# Shaping a nanobody against a Moraxella AlpA family protein

The starting design was a nanobody (VHH) that rested all three of its complementarity-determining regions (CDRs) against an AlpA family phage regulatory protein from Moraxella.

Target sequence: MQTLSKGGLSTAKDILPLLPFGRTTLWRKCKNGKFPKPQRLNASVTVWRNDEVNGWLANPSAWENFA

Starting nanobody: QVQLVESGGALVQPGGSLRLSCAASGFSSYILVMRWYRQAPGKEREWVAAILLGSERTTYEDSVKGRFTISRDDARNTVYLQMNSLKPEDTAVYYCAASDTVVPPSTRDDKEYSHWGQGTQVTVSS

Modelled complex:
């Protein structure tokens, strides 16, 4: 229900309200491969693919324990 | 319609190398996980390697670690399996599978949510 539109891109501002953690944890999880990696749209804007974030939201444990 | 097409299988001598490709087309959903499996004659299909596309994390079955490398192209529509130092026991039909959900690689039974190719034969023989 609380998911991002398919095929789109979102910023941290867009995804943080959907997550059970805050900005510091978000960046740490990205660095450690425990959350989808962002891409830079330009020098100032970092985005995530909505479909990847939705994949994480559907089963965070499976994503984080992918090994 | 959804299709996965493997290619690159061949007959090689022990110690040789091959690169398999798996091309995906026709998906309406974003693919999150791509895997390689293999099946030798008379044996159960076994998992070989997997890649979680959103994080670039890869995992490998123990017997292929250090010899096989899974990778993807920039469009995330093609996945490769680079196989080095091939042994006769690597002889099998190799299959790729794709999923739009994240399932741990430890399960062999994720095919209900994955699409499979027809397979490509790899034979390692002296």
């Amino acid at each position: 229900m609380q998911t991002l539109s398919k095929g789109g891109l979102s910023t941290a501002k867009d995804i943080l309200p959907l997550l059970p953690f805050g900005r510091t944890t978000l960046w740490r999880k990205c660095k450690n491969g425990k959350f989808p990696k962002p891409q830079r749209l330009n020098a100032s804007v970092t985005v995530w693919r909505n479909d990847e974030v939705n994949g994480w939201l559907a089963n965070p444990s499976a994503w984080e324990n992918f090994a | 319609q959804v299709q996965l097409v493997e290619s690159g299988g061949a007959l090689v001598q022990p110690g040789g190398s091959l690169r398999l490709s798996c091309a995906a087309s026709g998906f309406s959903s974003y693919i999150l996980v791509m895997r390689w499996y293999r099946q030798a004659p008379g044996k159960e299909r076994e998992w070989v390697a997997a890649i979680l596309l959103g994080s670039e994390r890869t995992t490998y079955e123990d017997s292929v670690k250090g010899r096989f490398t899974i990778s993807r192209d920039d469009a995330r529509n093609t996945v490769y399996l680079q196989m080095n130092s091939l042994k006769p026991e690597d002889t099998a039909v190799y299959y790729c599978a794709a999923s739009d959900t994240v399932v741990p690689p430890s399960t062999r039974d994720d095919k209900e949510y994955s699409h499979w190719g027809q397979g490509t034969q790899v034979t390692v023989s002296s």

All structures and changes in binding described here were computed, and none was checked by experiment. Numbering is sequential along each chain rather than by an antibody scheme, and residues belong to the nanobody unless assigned to the target.

The interface centred on the target's C-terminal A62, W63, F66 and A67, a nonpolar patch covered by the nanobody's V33 (CDR1), L52 and T59 (CDR2), and V102 and P105 (CDR3). In CDR2, G54 shared a backbone hydrogen bond with target K37, while R57 lay against target F66 and hydrogen-bonded to the target backbone. Y30 covered a charged patch, target R49, D51 and E52, where framework R76 formed a salt bridge with the glutamate. Each new design was made from, and compared with, the best so far, termed the working design.

## 1. Y30V and S55N

The short verdict on Y30V with S55N was likely better binding. S55 had only grazed the target, whereas the longer asparagine hydrogen-bonded to the backbone of target G33 and packed against target W63. V30 gave up the tyrosine's packing and its hydrogen bond to target E52, although R76 now leaned on target R49. The asparagine's gains plausibly outweighed these losses, but the substitutions were not tested separately. Both were carried forward.

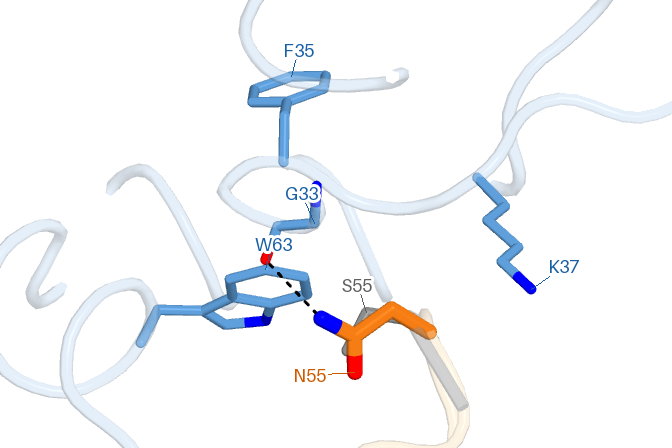
S55N near target G33, F35, K37 and W63, with the old side chain in gray, the new in orange and target residues in blue. Throughout, dashed lines are the polar contacts of just the one model drawn; the text goes by what most predictions agree on, which may be fewer bonds.

## 2. F27E and E56W

With F27E and E56W, the nanobody's predicted hold on the target was weaker. E56 had formed a salt bridge with target K37, and tryptophan put no lasting contact in its place. Position 27 had no persistent contact in either form, although replacing phenylalanine with a charged residue could have unsettled CDR1. The loss therefore could not be pinned on the salt bridge, and neither substitution was kept.

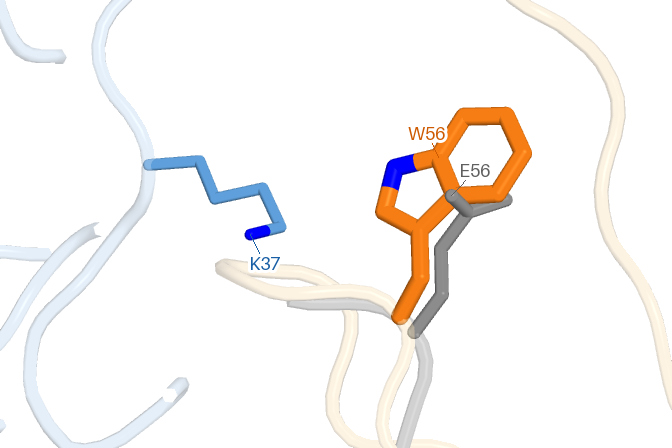
E56W beside target K37.

## 3. A50F, L52M and T59F

A50F, L52M and T59F gave what was predicted to be a far worse binder. The original residues had together covered target W63, F66 and A67, and the variant could not be placed reliably on the target. Two added rings may have overcrowded a closely fitted surface.

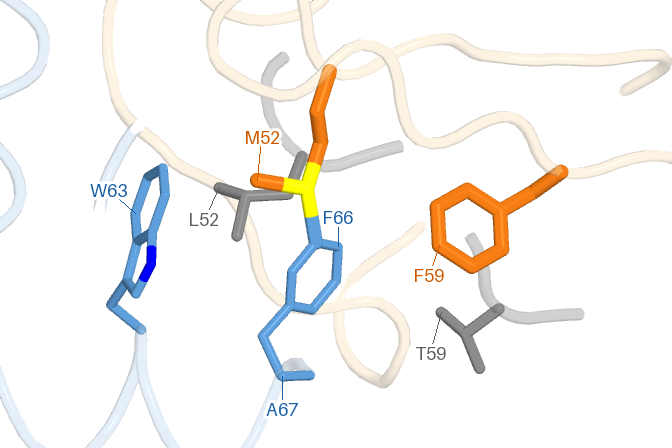
L52M and T59F with target W63, F66 and A67.

## 4. L52F and N55Y

Relative to the working design, L52F and N55Y greatly weakened the modelled association. L52 had rested on target W63 and F66, and N55 had linked target G33 and W63. No dependable binding arrangement emerged, suggesting that this part of CDR2 had little room for aromatic side chains.

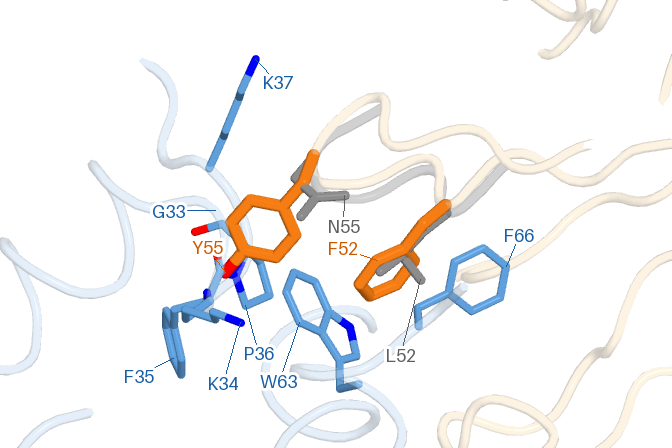
N55Y and L52F, overlaid on the earlier pose, with target G33 to K37, W63 and F66.

## 5. R57L, P104M and P105V

Predicted binding deteriorated sharply with R57L, P104M and P105V. R57 had hydrogen-bonded to the backbone of target G33, E64 and F66, which a leucine side chain cannot do. P104 had brushed target A62, and P105 had met target A67. Losing the arginine's bonds was a plausible cause, but the variant's position was too uncertain to confirm it.

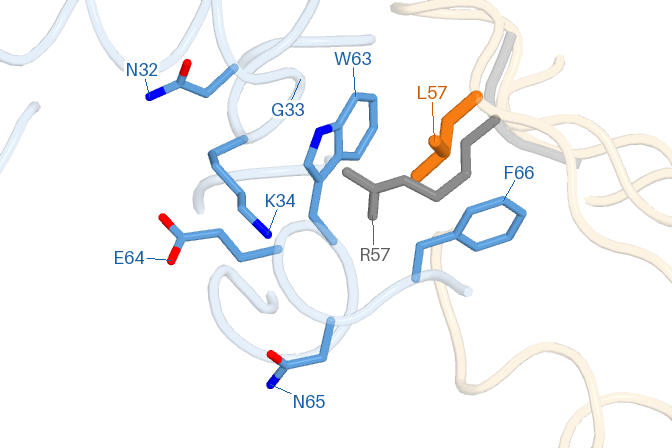
R57L among target N32 to K34 and W63 to F66.

## 6. I51L, L52I and R57H

After I51L, L52I and R57H, computed binding moved steeply downward, and the complex was left poorly defined. I51 had only skimmed target F66, whereas L52 and R57 had both packed against it. Isoleucine branches closer to the backbone than leucine, and histidine lacks arginine's reach, so even these conservative-looking substitutions may have spoiled the fit.

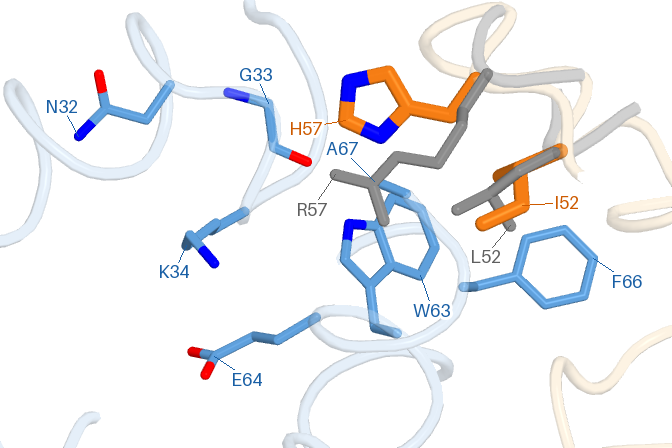
R57H and L52I with target G33, W63, E64, F66 and neighbouring residues.

## 7. L52Y, L53H and V102T

In short, L52Y, L53H and V102T were predicted to bind far worse. L52 and V102 had covered target A62, W63 and F66, while L53 had lightly touched target E52. All three replacements added polar groups, which may have suited the nonpolar patch poorly, although no trustworthy pose was available to show this.

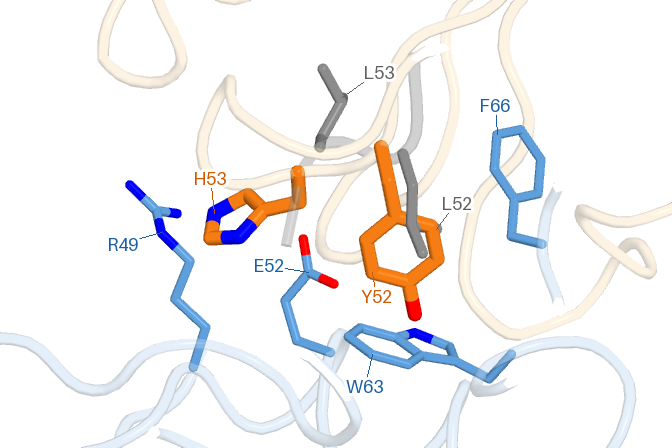
L52Y and L53H, overlaid on the earlier pose, with target R49, E52, W63 and F66.

## 8. T59V, V103I and P105A

In the variant carrying T59V, V103I and P105A, the predicted hold on the target was stronger. Valine replaced threonine's hydroxyl with a methyl group and packed against target F66 as well as A67. I103 added a glancing contact with target F66, and position 105 moved from target A67 to N65. A more complete nonpolar cover for the phenylalanine may explain the shared gain. All three entered the working design.

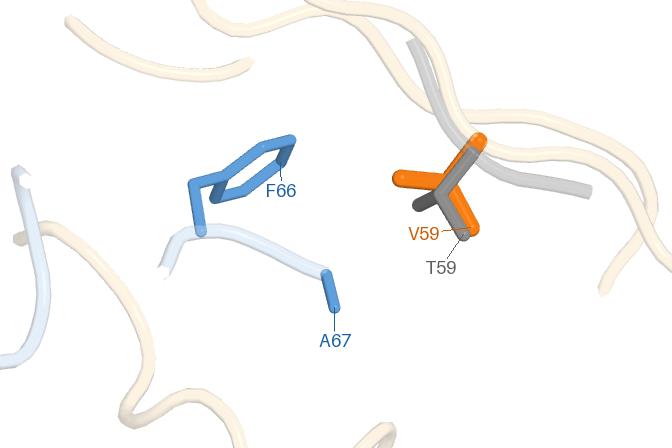
T59V beside target F66 and A67.

## 9. R35K, L52V and G54E

R35K, L52V and G54E produced a much poorer predicted binder, with no well-defined placement. The backbone of G54 had hydrogen-bonded to target K37 and E52, a close approach that might not accommodate a side chain, especially an acidic one near a glutamate. Valine also shortened the side chain facing target W63 and F66, while R35 had made only marginal contact.

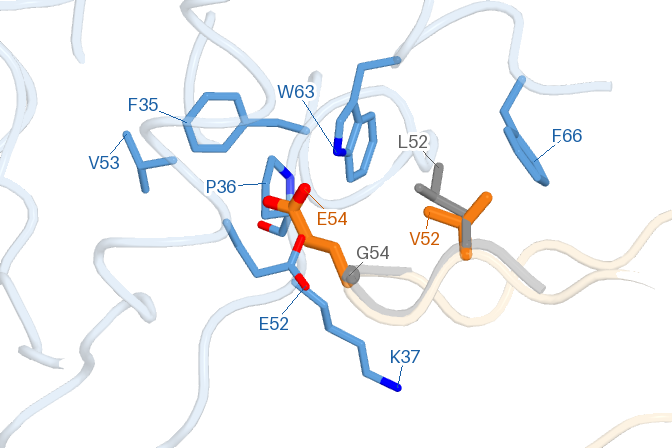
G54E and L52V, overlaid on the earlier pose, with target residues including K37, E52, W63 and F66.

## 10. V59T and V102P

V59T and V102P greatly weakened the computed association relative to the working design. T59 still reached target F66 and A67, but proline left target A62 and W63 for A58. Although I103 gained packing on target W63, this apparently did not offset the displacement of position 102, the more polar residue at 59, or both.

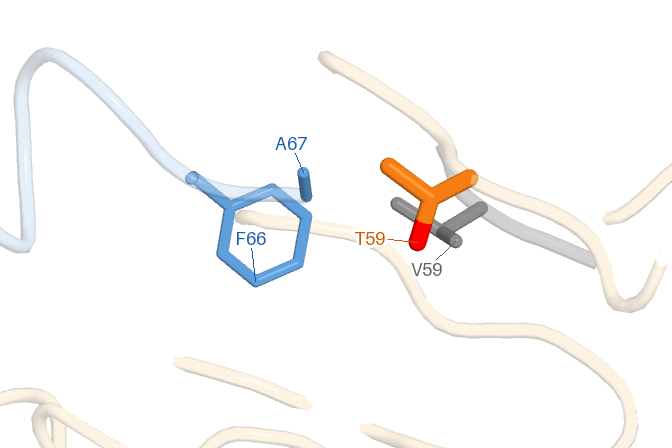
V59T beside target F66 and A67.

## 11. S29V, L53F and T107S

Modelled binding deteriorated with S29V, L53F and T107S. S29 had hydrogen-bonded to target D51 and, through its backbone, to target R49; valine kept neither bond. L32 also lost its packing on target E52. F53 made only faint contacts and position 107 no lasting ones, so a loosened CDR1 was the likeliest explanation.

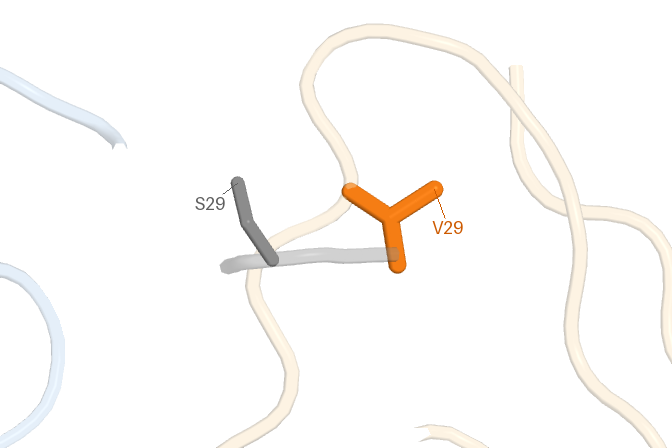
S29V, with the old binder overlaid on the new pose and no target residue near enough to draw.

## 12. L52Y, N55F and R57M

L52Y, N55F and R57M sent predicted binding far downward, and the nanobody found no convincing position. The original residues had packed on target W63 and F66 and hydrogen-bonded to the backbone of target G33 and E64. Phenylalanine and methionine side chains cannot donate such bonds, and tyrosine may have been too bulky for position 52.

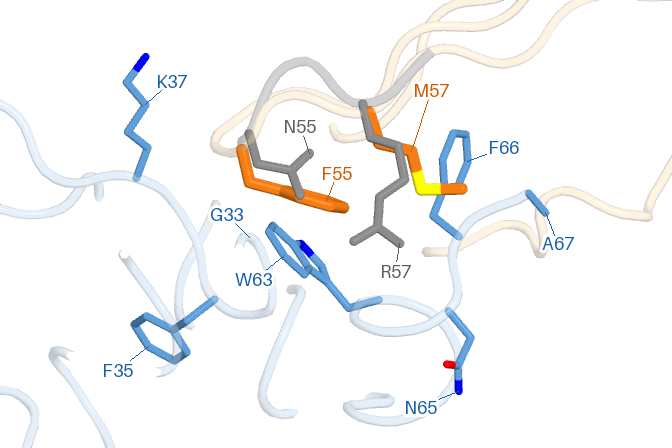
N55F and R57M, overlaid on the earlier pose, with target residues including G33, W63 and F66.

## 13. V30H, R35G and A105F

The verdict on V30H, R35G and A105F was far worse predicted binding. H30 remained peripheral, and F105 met target N65 as alanine had. Target F66 lost its packing with nanobody A50 and a slight contact with nanobody R35, but gained nanobody T107. These modest changes did not explain so large a decline.

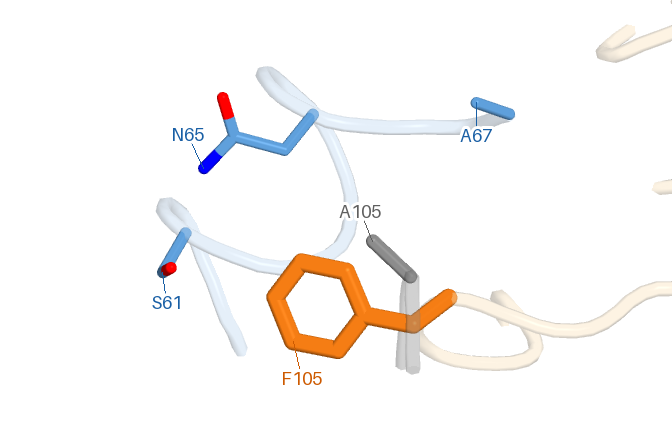
A105F with target S61, N65 and A67.

## 14. E56D, P104M and S114N

With E56D, P104M and S114N, the nanobody's modelled hold was stronger. M104 brushed target F66 and A67 instead of A62, and V102 gained packing on target F66. The shorter D56 lost the salt bridge to target K37, suggesting that it was dispensable, and position 114 made no persistent contact. CDR3 may have settled more closely around the target's C-terminus, although no substitution could be credited alone. All three were carried forward.

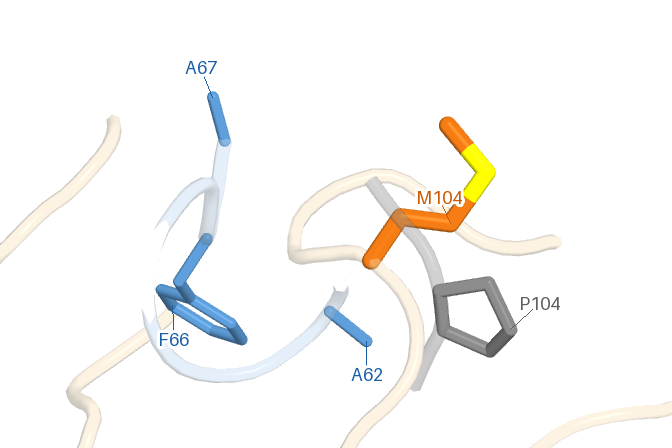
P104M with target A62, F66 and A67.

## 15. N55A, V59T and A105G

N55A, V59T and A105G yielded a design expected to bind far worse. A55 retained packing but lost the hydrogen bond to target G33. In the working design, A105 now lay against target F66 and A67 and shared a backbone hydrogen bond with the latter; the more flexible glycine kept none of this. T59 preserved its contacts, while V102 lost target F66. Both CDR2 and CDR3 thus appeared to lose an anchor.

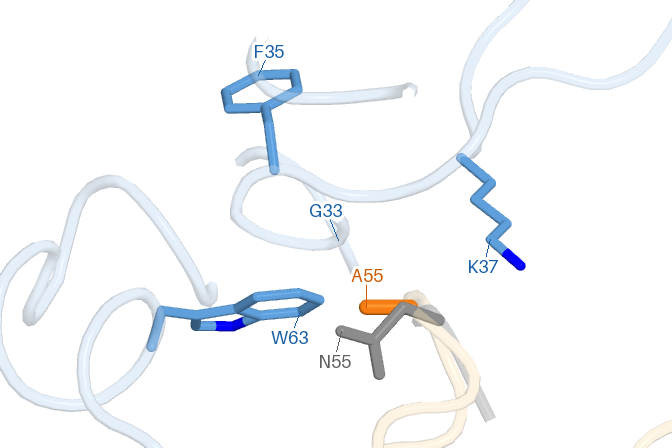
N55A with target G33, F35, K37 and W63.

## 16. R35F, N55I and I103M

Relative to the working design, R35F, N55I and I103M severely weakened the predicted association. The nanobody adopted a different pose, with F35 on target L41, I55 on target D14 and M103 without a stable partner. Losing the asparagine's hydrogen bond to target G33 may have helped dislodge it.

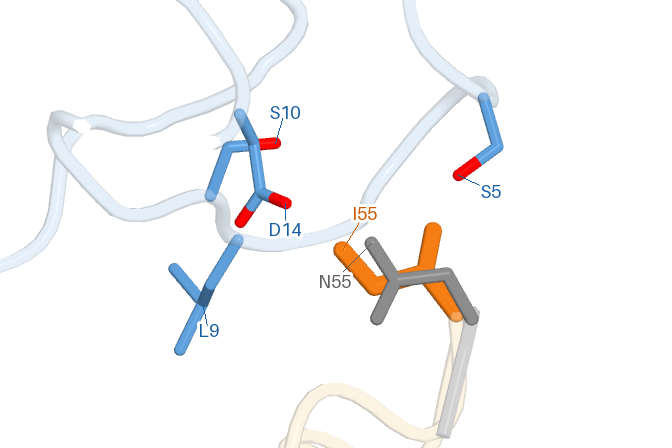
N55I, with the old binder overlaid on the new pose, near target S5, L9, S10 and D14.

## 17. V30R and L53Y

Computed binding deteriorated greatly with V30R and L53Y. V30 and L53 had only grazed target D51 and E52, and their replacements made no lasting contact. The pose shifted, and R76 lost its packing on target R49 and its salt bridge to target E52. The larger side chains may have pushed this edge of the nanobody away.

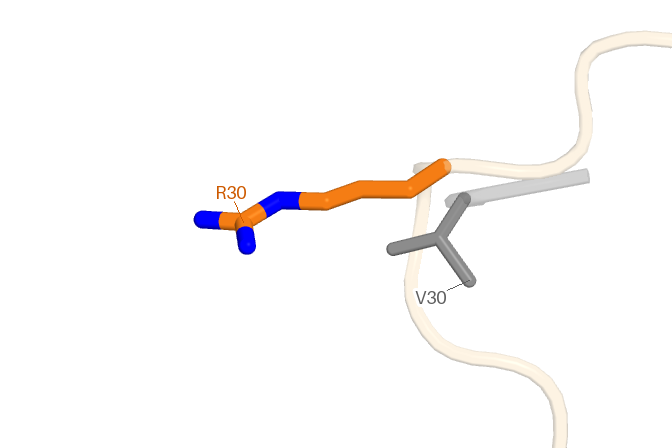
V30R, with the old binder overlaid on the new pose and no target residue near enough to draw.

## The final design and what the target favors

Design 14 was the best overall, combining Y30V, S55N, E56D, T59V, V103I, P104M, P105A and S114N. It was predicted to bind far better than the starting nanobody, through a confidently modelled interface.

Final nanobody: QVQLVESGGALVQPGGSLRLSCAASGFSSVILVMRWYRQAPGKEREWVAAILLGNDRTVYEDSVKGRFTISRDDARNTVYLQMNSLKPEDTAVYYCAASDTVIMASTRDDKEYNHWGQGTQVTVSS

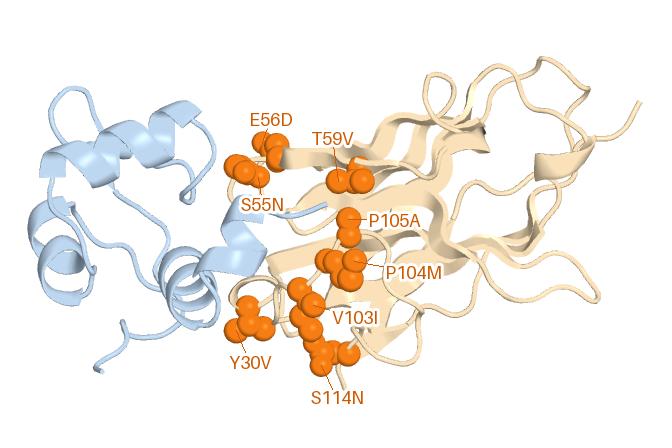
The final complex, with the target in pale blue, the nanobody in pale orange and side chains that differ from the start as orange spheres.

The predictions favored small and medium nonpolar side chains around target W63, F66 and A67, supplied by the nanobody's V33, A50, L52, V59, V102 and A105. Around this core they favored glycine at 54 for backbone pairing with target K37, asparagine at 55 for bonding to target G33, and a long arginine at 57 against target F66. At the charged patch, the hydroxyl of S29 suited target D51, and the positive charge of R76 suited target E52.

The predictions disfavored designs with aromatic residues in CDR2, large side chains at 30, threonine at 59, proline or threonine at 102, or glycine at 105. Every design that replaced L52, G54, N55, R57 or V102 fared far worse, as did those replacing R35, despite its scant contact. Because substitutions always came in groups, these preferences remained inferences, best supported where several designs agreed.